Interviewer: The target is an HTH dtxR-type domain-containing protein from Lachnospiraceae: MKPYESHESEENYLEAILMLSLDHRKVRAIDIANMLGFSKPSVSIALKRLKEEGKVEVDEKGALTLTEHGLSIAQTTYEKHTVLTDVLVALGVNAYSASQDACRIEHVLSPESFGKIKDFYVKWKEGAYKK

The starting binder is a nanobody: EVQLVESGGGVVQPGGSLRLSCAASGFDLRLYRVYWYRQAAGIERELIAAIFFNGDLIYVDSVKGRFTISRDNSENTMYLQMNSLRAEDTGLYYCARDKPPDIDNLEYFFGPDSWGQGTLVTVSS

Structure prediction before any mutation:
Amino acid sequence: MKPYESHESEENYLEAILMLSLDHRKVRAIDIANMLGFSKPSVSIALKRLKEEGKVEVDEKGALTLTEHGLSIAQTTYEKHTVLTDVLVALGVNAYSASQDACRIEHVLSPESFGKIKDFYVKWKEGAYKK
Amino acid sequence: EVQLVESGGGVVQPGGSLRLSCAASGFDLRLYRVYWYRQAAGIERELIAAIFFNGDLIYVDSVKGRFTISRDNSENTMYLQMNSLRAEDTGLYYCARDKPPDIDNLEYFFGPDSWGQGTLVTVSS
């Protein structure tokens, strides 16, 4: 049984572009390759597909931007990543493991399950801050 | 230079309403989680509401049904509509932005690090 090798998914690439953009850098294929630990040829193939699907644009200098469609996907994925990481850290998982586990979990949660996790997270944070 | 500026605080009677504004500059409000916190005298800041960048709204129980958070992306401004105000709602109200990721150190974020100066809300009769 193979856990999630098919999630080298468009979601991971789109999330990476968003996260690097939030880190105030111009995003290029090499930045994604370094962040995700993939080869430059593999990244190039994935980005070409994402461009063909209307999720990413590439300018004449090679800088990547998310289209509205790509951004929507990236935002949803990043939301799950950060909320799940924060919940796991709150439960006592170290930050590195929490982030890595969140990255694996984010692709398998239903919208209903994630919604319930977010609601619990807000209630837990309210209690923690009142101490 | 990231800046958050709250406004709209004032004095109001119990049962009254106020609308707070949080004007953001130096970043696109649409791309970040943003929060409203409040701080009563002698107490730590408490989260009261959040808007997630997919538009989802989260409220703590003490304000649910009375406060409404919204965002105007064209004005890069977040709002807090406060209705049915109570004496215990008195305090300094802050908006805050989530910490950006630190890709080089693999840090993926866990709460606010950019804050406004606060706007005072006083509910008294």

Where does it sit?

Designer: On a mostly helical surface. Numbering each chain sequentially, CDR1 meets target Leu22, Glu68 and Thr82, CDR2 lies around target Glu79 and Lys118, and CDR3 reaches target Met19, Asp86 and Tyr96. These structures and all effects on binding are a model's informed guesses, not measurements.

Interviewer: How would you classify R33Y: enhancing, neutral or detrimental?

Designer: Arg33 in CDR1 hydrogen-bonds to target Thr82. The substitution is predicted to be detrimental. No reliable pose emerges, but a rigid ring may be unable to reproduce arginine's flexible reach.

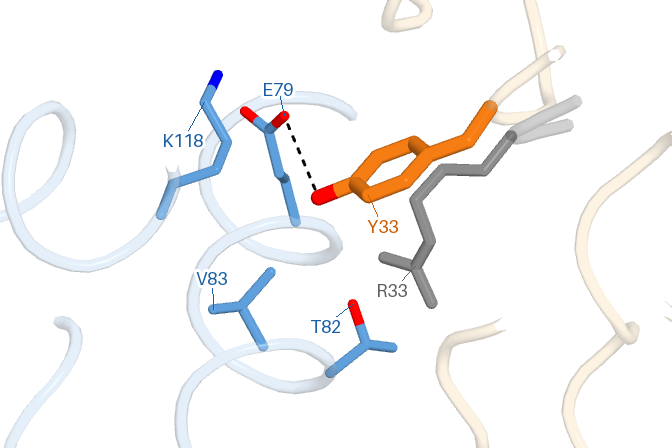
R33Y, with the old side chain gray, the new one orange, and target Glu79, Thr82, Val83 and Lys118 blue. Dashes in these pictures mark polar contacts in a single prediction; only those that persist from model to model count as bonds in the text.

Interviewer: Can I order F53T without worrying about losing predicted binding?

Designer: Phe53 in CDR2 rests against target Gln75, Tyr78 and Glu79. Yes, predicted binding improves greatly, and this becomes the parent sequence. Threonine still touches Gln75 and Glu79, and hydrogen-bonds to Glu79 through both backbone and side chain. Binder Arg33 also gains a salt bridge to that glutamate. The smaller residue probably lets the loop settle closer.

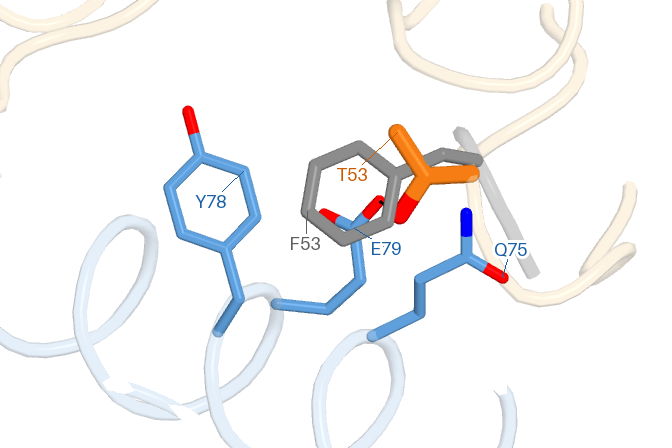
F53T beside target Gln75, Tyr78 and Glu79.

Interviewer: Is Y108R predicted to bind better or worse than that parent sequence?

Designer: Tyr108 in CDR3 lies against target Met19 and Ser99. Much worse, in the model. Arginine finds no stable partner, and binder Phe110 loses touch with target Val83. The surface around the methionine likely suits a ring better than a charge.

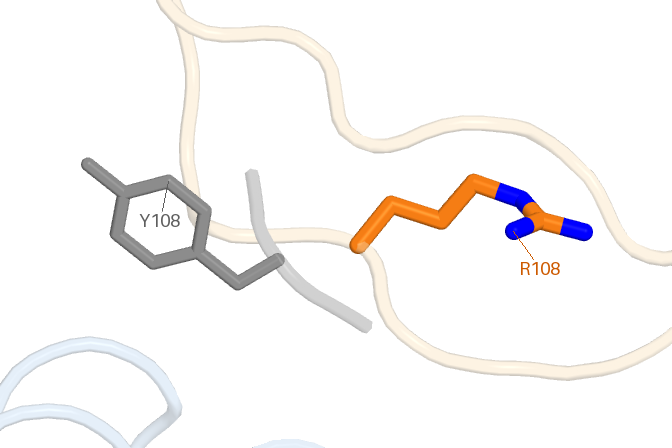
Y108R, with the old binder overlaid on the new pose and no target residue near enough to draw.

Interviewer: How would you classify I58Y?

Designer: Ile58 in CDR2 touches target Lys118 and Val122. The prediction is neutral, so isoleucine stays. Tyrosine keeps Val122 and trades Lys118 for target Lys123, apparently an even exchange.

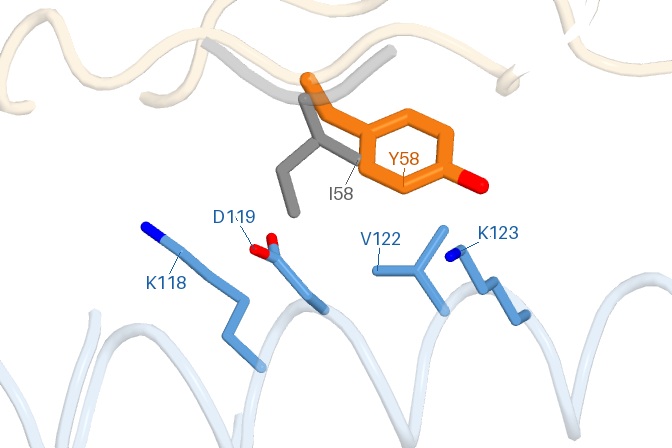
I58Y near target Lys118, Val122 and Lys123.

Interviewer: Is T53P safe to order?

Designer: Binder Thr53 touches target Gln75 and hydrogen-bonds to target Glu79. No, binding is expected to drop sharply. The model cannot place this variant with confidence. Proline has neither a backbone NH nor a hydroxyl, so it presumably forfeits the bonds to the glutamate.

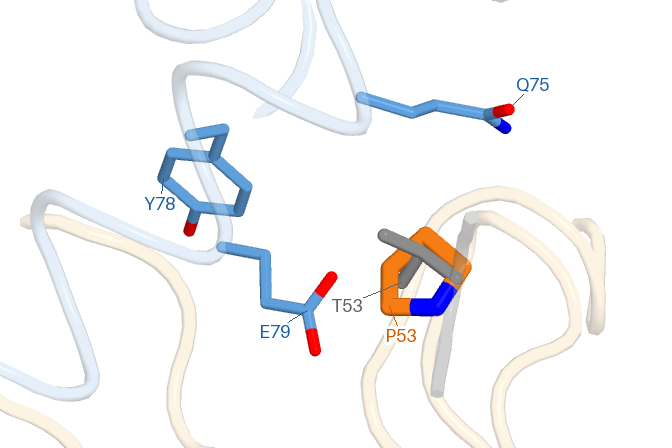
T53P beside target Gln75, Tyr78 and Glu79.

Interviewer: Would G111F be expected to bind better or worse?

Designer: Gly111 in CDR3 only grazes target Lys125. Worse than the parent sequence, by prediction. The ring gains no lasting contact, while binder Leu31 loses target Leu22 and binder Tyr108 loses target Ser99. Glycine's flexibility may help the loop fit.

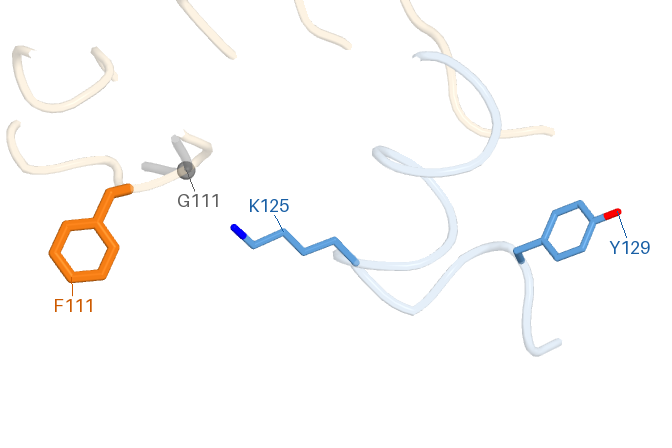
G111F near target Lys125 and Tyr129.

Interviewer: Are D56Y, D104E and F109R together enhancing, neutral or detrimental?

Designer: Binder Asp56 and Asp104 form salt bridges with target Lys118 and Arg25, respectively, and binder Phe109 leans on target Asp86 and Val89. The computed effect is strongly detrimental, with no dependable pose. Losing the bridge to the lysine could contribute, but this step cannot separate the substitutions.

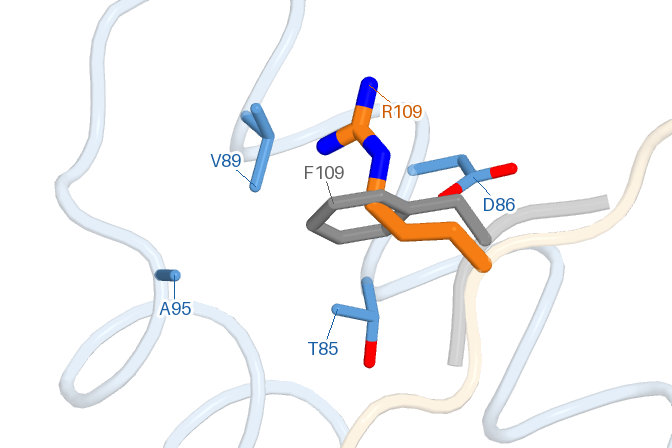
F109R among target Thr85, Asp86, Val89 and Ala95.

Interviewer: Can I order R30M without risking predicted binding?

Designer: Arg30 in CDR1 forms a salt bridge with target Glu68, touches target Leu71 and bonds through its backbone to target Gln75. No, predicted binding falls steeply. The placement is uncertain, but methionine offers length without charge, which suggests the salt bridge matters.

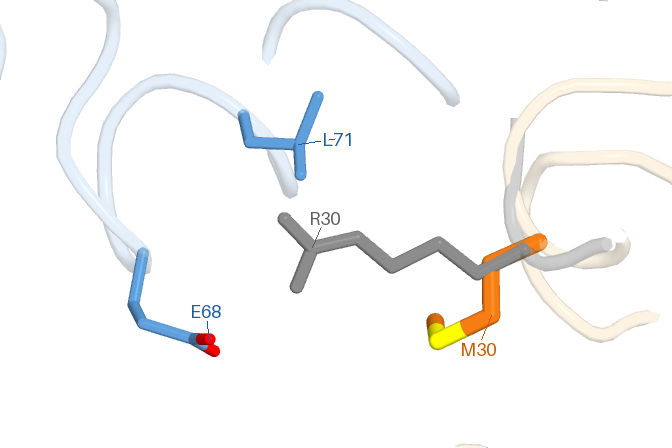
R30M overlaid on the earlier pose, with target Glu68 and Leu71.

Interviewer: Is the variant with Y32D, I103L and F110Y predicted to bind better or worse?

Designer: Binder Tyr32 brushes target Leu22, and binder Ile103 sits on target Met19 and Leu20. Binder Phe110 nestles among target Val83, Asp86, Tyr121 and Val122. Far worse, the model says, and it settles on no pose. Added polarity or altered branching may suit these largely nonpolar patches poorly, though no single substitution can be blamed.

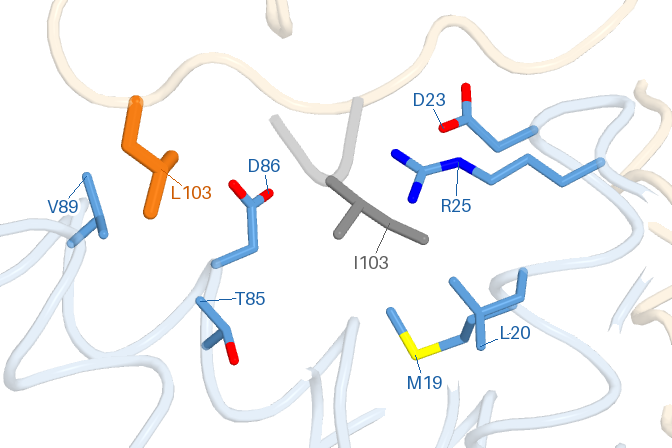
I103L overlaid on the earlier pose, near target Met19, Leu20, Asp23 and Arg25.

Interviewer: How do you classify R33G with D104E?

Designer: Binder Arg33 engages target Glu79 and Thr82, while binder Asp104 pairs with target Arg25, close to the like charge of target Asp23. Strongly detrimental to predicted affinity. There is no trustworthy pose. Removing the arginine side chain is a plausible cause, but D104E has no separate test.

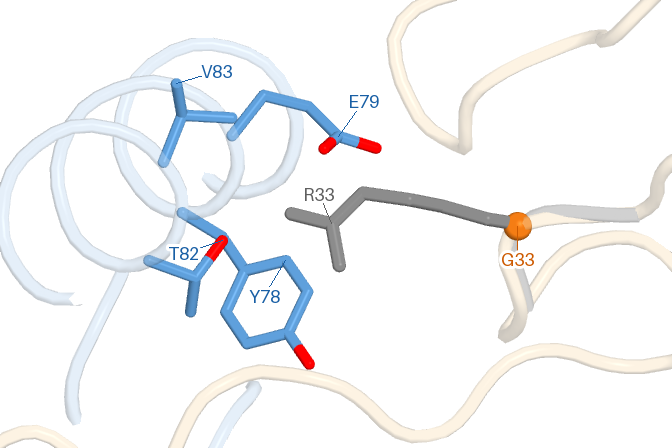
R33G overlaid on the earlier pose, with target Tyr78, Glu79, Thr82 and Val83.

Interviewer: Could I order D28T, I58Y and F109L together and expect to keep binding?

Designer: Binder Asp28 has no regular partner, while Ile58 touches target Lys118 and Val122, and Phe109 touches target Asp86 and Val89. Yes, binding is expected to improve, and all three enter the parent sequence. Thr28 also lacks a partner, Tyr58 keeps Val122, and Leu109 keeps the phenylalanine's neighbors. I58Y alone is neutral, which points toward the other two, but the contacts don't explain the gain.

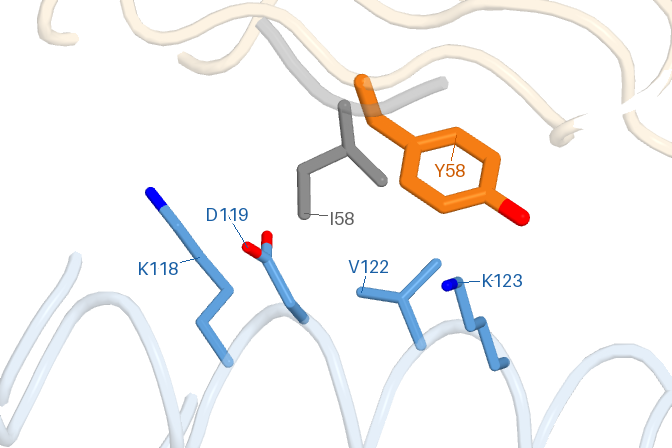
I58Y with target Lys118, Asp119, Val122 and Lys123.

Interviewer: Would T53L with Y58I be expected to bind better or worse than this parent sequence?

Designer: Binder Thr53 now touches target Gln75, Tyr78 and Glu79, and binder Tyr58 touches target Val122. Better, by prediction, so both carry forward. Leu53 keeps those neighbors and the backbone bond to Glu79, and Ile58 keeps Val122. Binder Asn54 gains hydrogen bonds with target Ser72 and Gln75. Threonine's hydroxyl thus looks dispensable. Leucine may fill the space without phenylalanine's bulk, although this step doesn't isolate it.

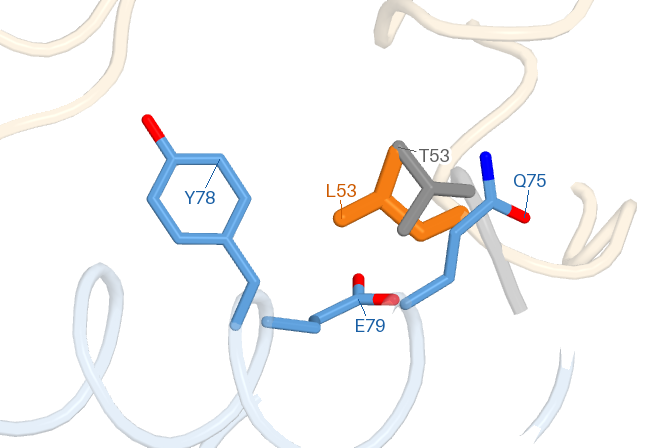
T53L beside target Gln75, Tyr78 and Glu79.

Interviewer: Enhancing, neutral or detrimental for R33M, I58R and Y108G?

Designer: Binder Arg33 bonds to target Thr82, Ile58 meets target Val122, and Tyr108 lies against target Met19, His81 and Ser99. Severely detrimental in the model, which finds no convincing placement. That fits the earlier losses at binder positions 33 and 108, though each substitution's share is unknown.

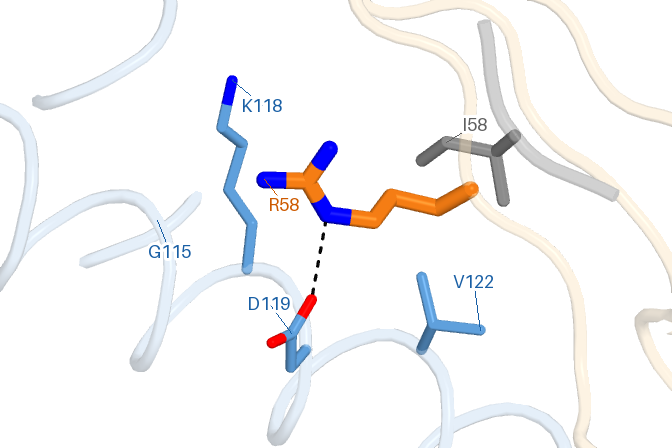
I58R near target Gly115, Lys118, Asp119 and Val122.

Interviewer: Can I order Y32A without worry?

Designer: Tyr32 in CDR1 now rests on target Leu22. No, a large drop in binding is expected. Alanine holds no contact, the binder shifts, and its Asn54 loses the hydrogen bonds with target Ser72 and Gln75. The ring may brace the whole binding orientation.

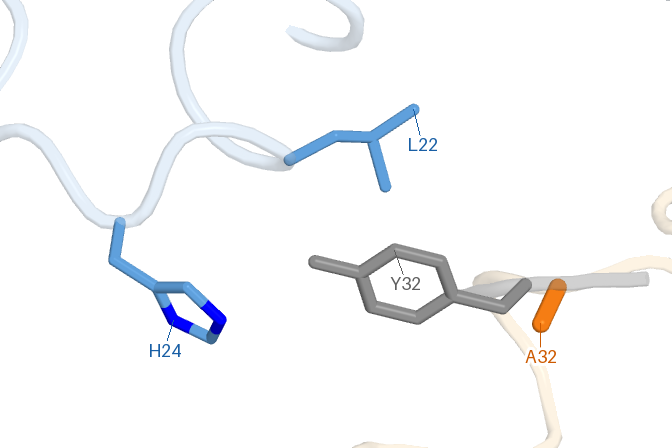
Y32A near target Leu22 and His24.

Interviewer: Is L109Y with F110L better or worse than the parent sequence?

Designer: Binder Leu109 touches target Thr85 and Asp86. Binder Phe110 fits against target Thr82, Val83, Asp86 and Tyr121, with a backbone bond to target Lys125. Predicted binding is much worse. Tyr109 retains Asp86, but Leu110 disengages and the pose moves. Losing the ring at 110 seems the likelier cause, though both change together.

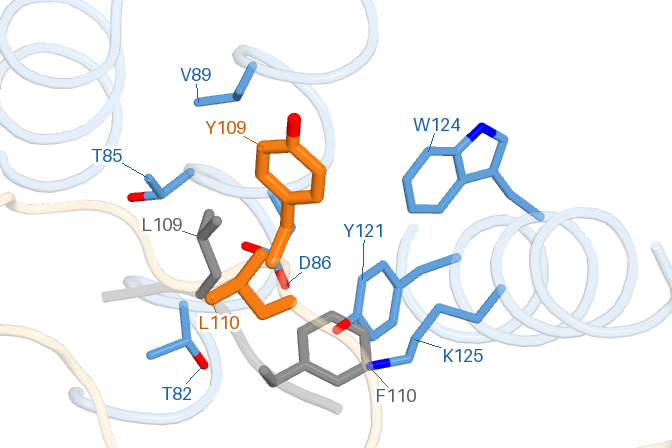
L109Y and F110L among target Thr82, Thr85, Asp86, Tyr121 and Lys125.

Interviewer: How would you classify Y32N, F52R and L53H together?

Designer: Binder Tyr32 covers target Leu22, Phe52 lies among target Glu79, Lys118 and Val122, and Leu53 meets target Gln75, Tyr78 and Glu79. Strongly detrimental, as computed, with the pose left unresolved. All three swap packing side chains for more polar ones, and arginine might repel the lysine, but their effects can't be untangled.

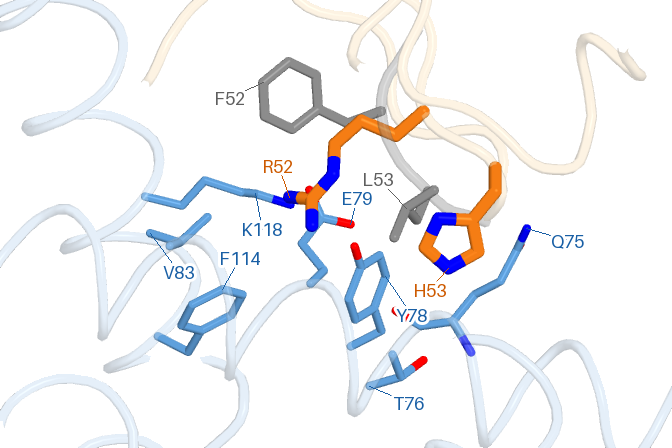
L53H and F52R overlaid on the earlier pose, near target Gln75, Tyr78, Glu79 and Lys118.

Interviewer: Which design ranks highest overall?

Designer: The one carrying D28T, F53L and F109L relative to the start, with far better predicted binding: EVQLVESGGGVVQPGGSLRLSCAASGFTLRLYRVYWYRQAAGIERELIAAIFLNGDLIYVDSVKGRFTISRDNSENTMYLQMNSLRAEDTGLYYCARDKPPDIDNLEYLFGPDSWGQGTLVTVSS

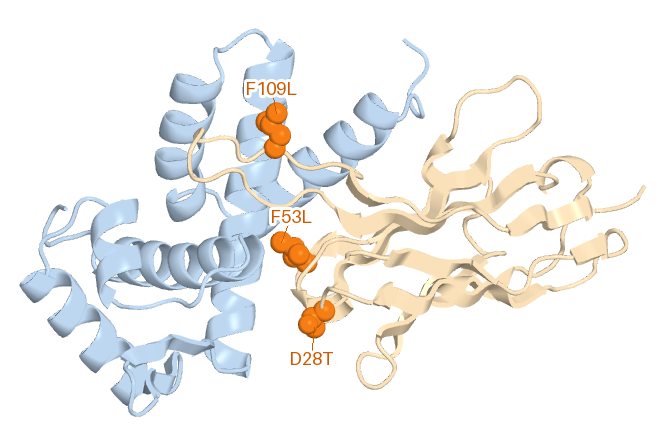
The whole final complex, with the target pale blue, the binder pale orange and the side chains that differ from the start as orange spheres.

Interviewer: What does this target want from a binder?

Designer: In CDR1, the predictions favor Arg30 for target Glu68, Arg33 for target Thr82, and the Tyr32 ring over target Leu22. In CDR2, they favor leucine or threonine at 53, with a backbone free to bond to target Glu79, while position 58 accepts isoleucine or tyrosine. In CDR3, they favor Tyr108 against target Met19 and glycine at 111, with leucine sufficient at 109. Binder Phe52, Asp56, Ile103 and Phe110 also look worth keeping, though that evidence comes from combined substitutions.

The predictions argue against phenylalanine or proline at 53, removing the charge at 30, and shrinking 32 to alanine. They also disfavor tyrosine at 33, arginine at 108 and a bulky ring at 111.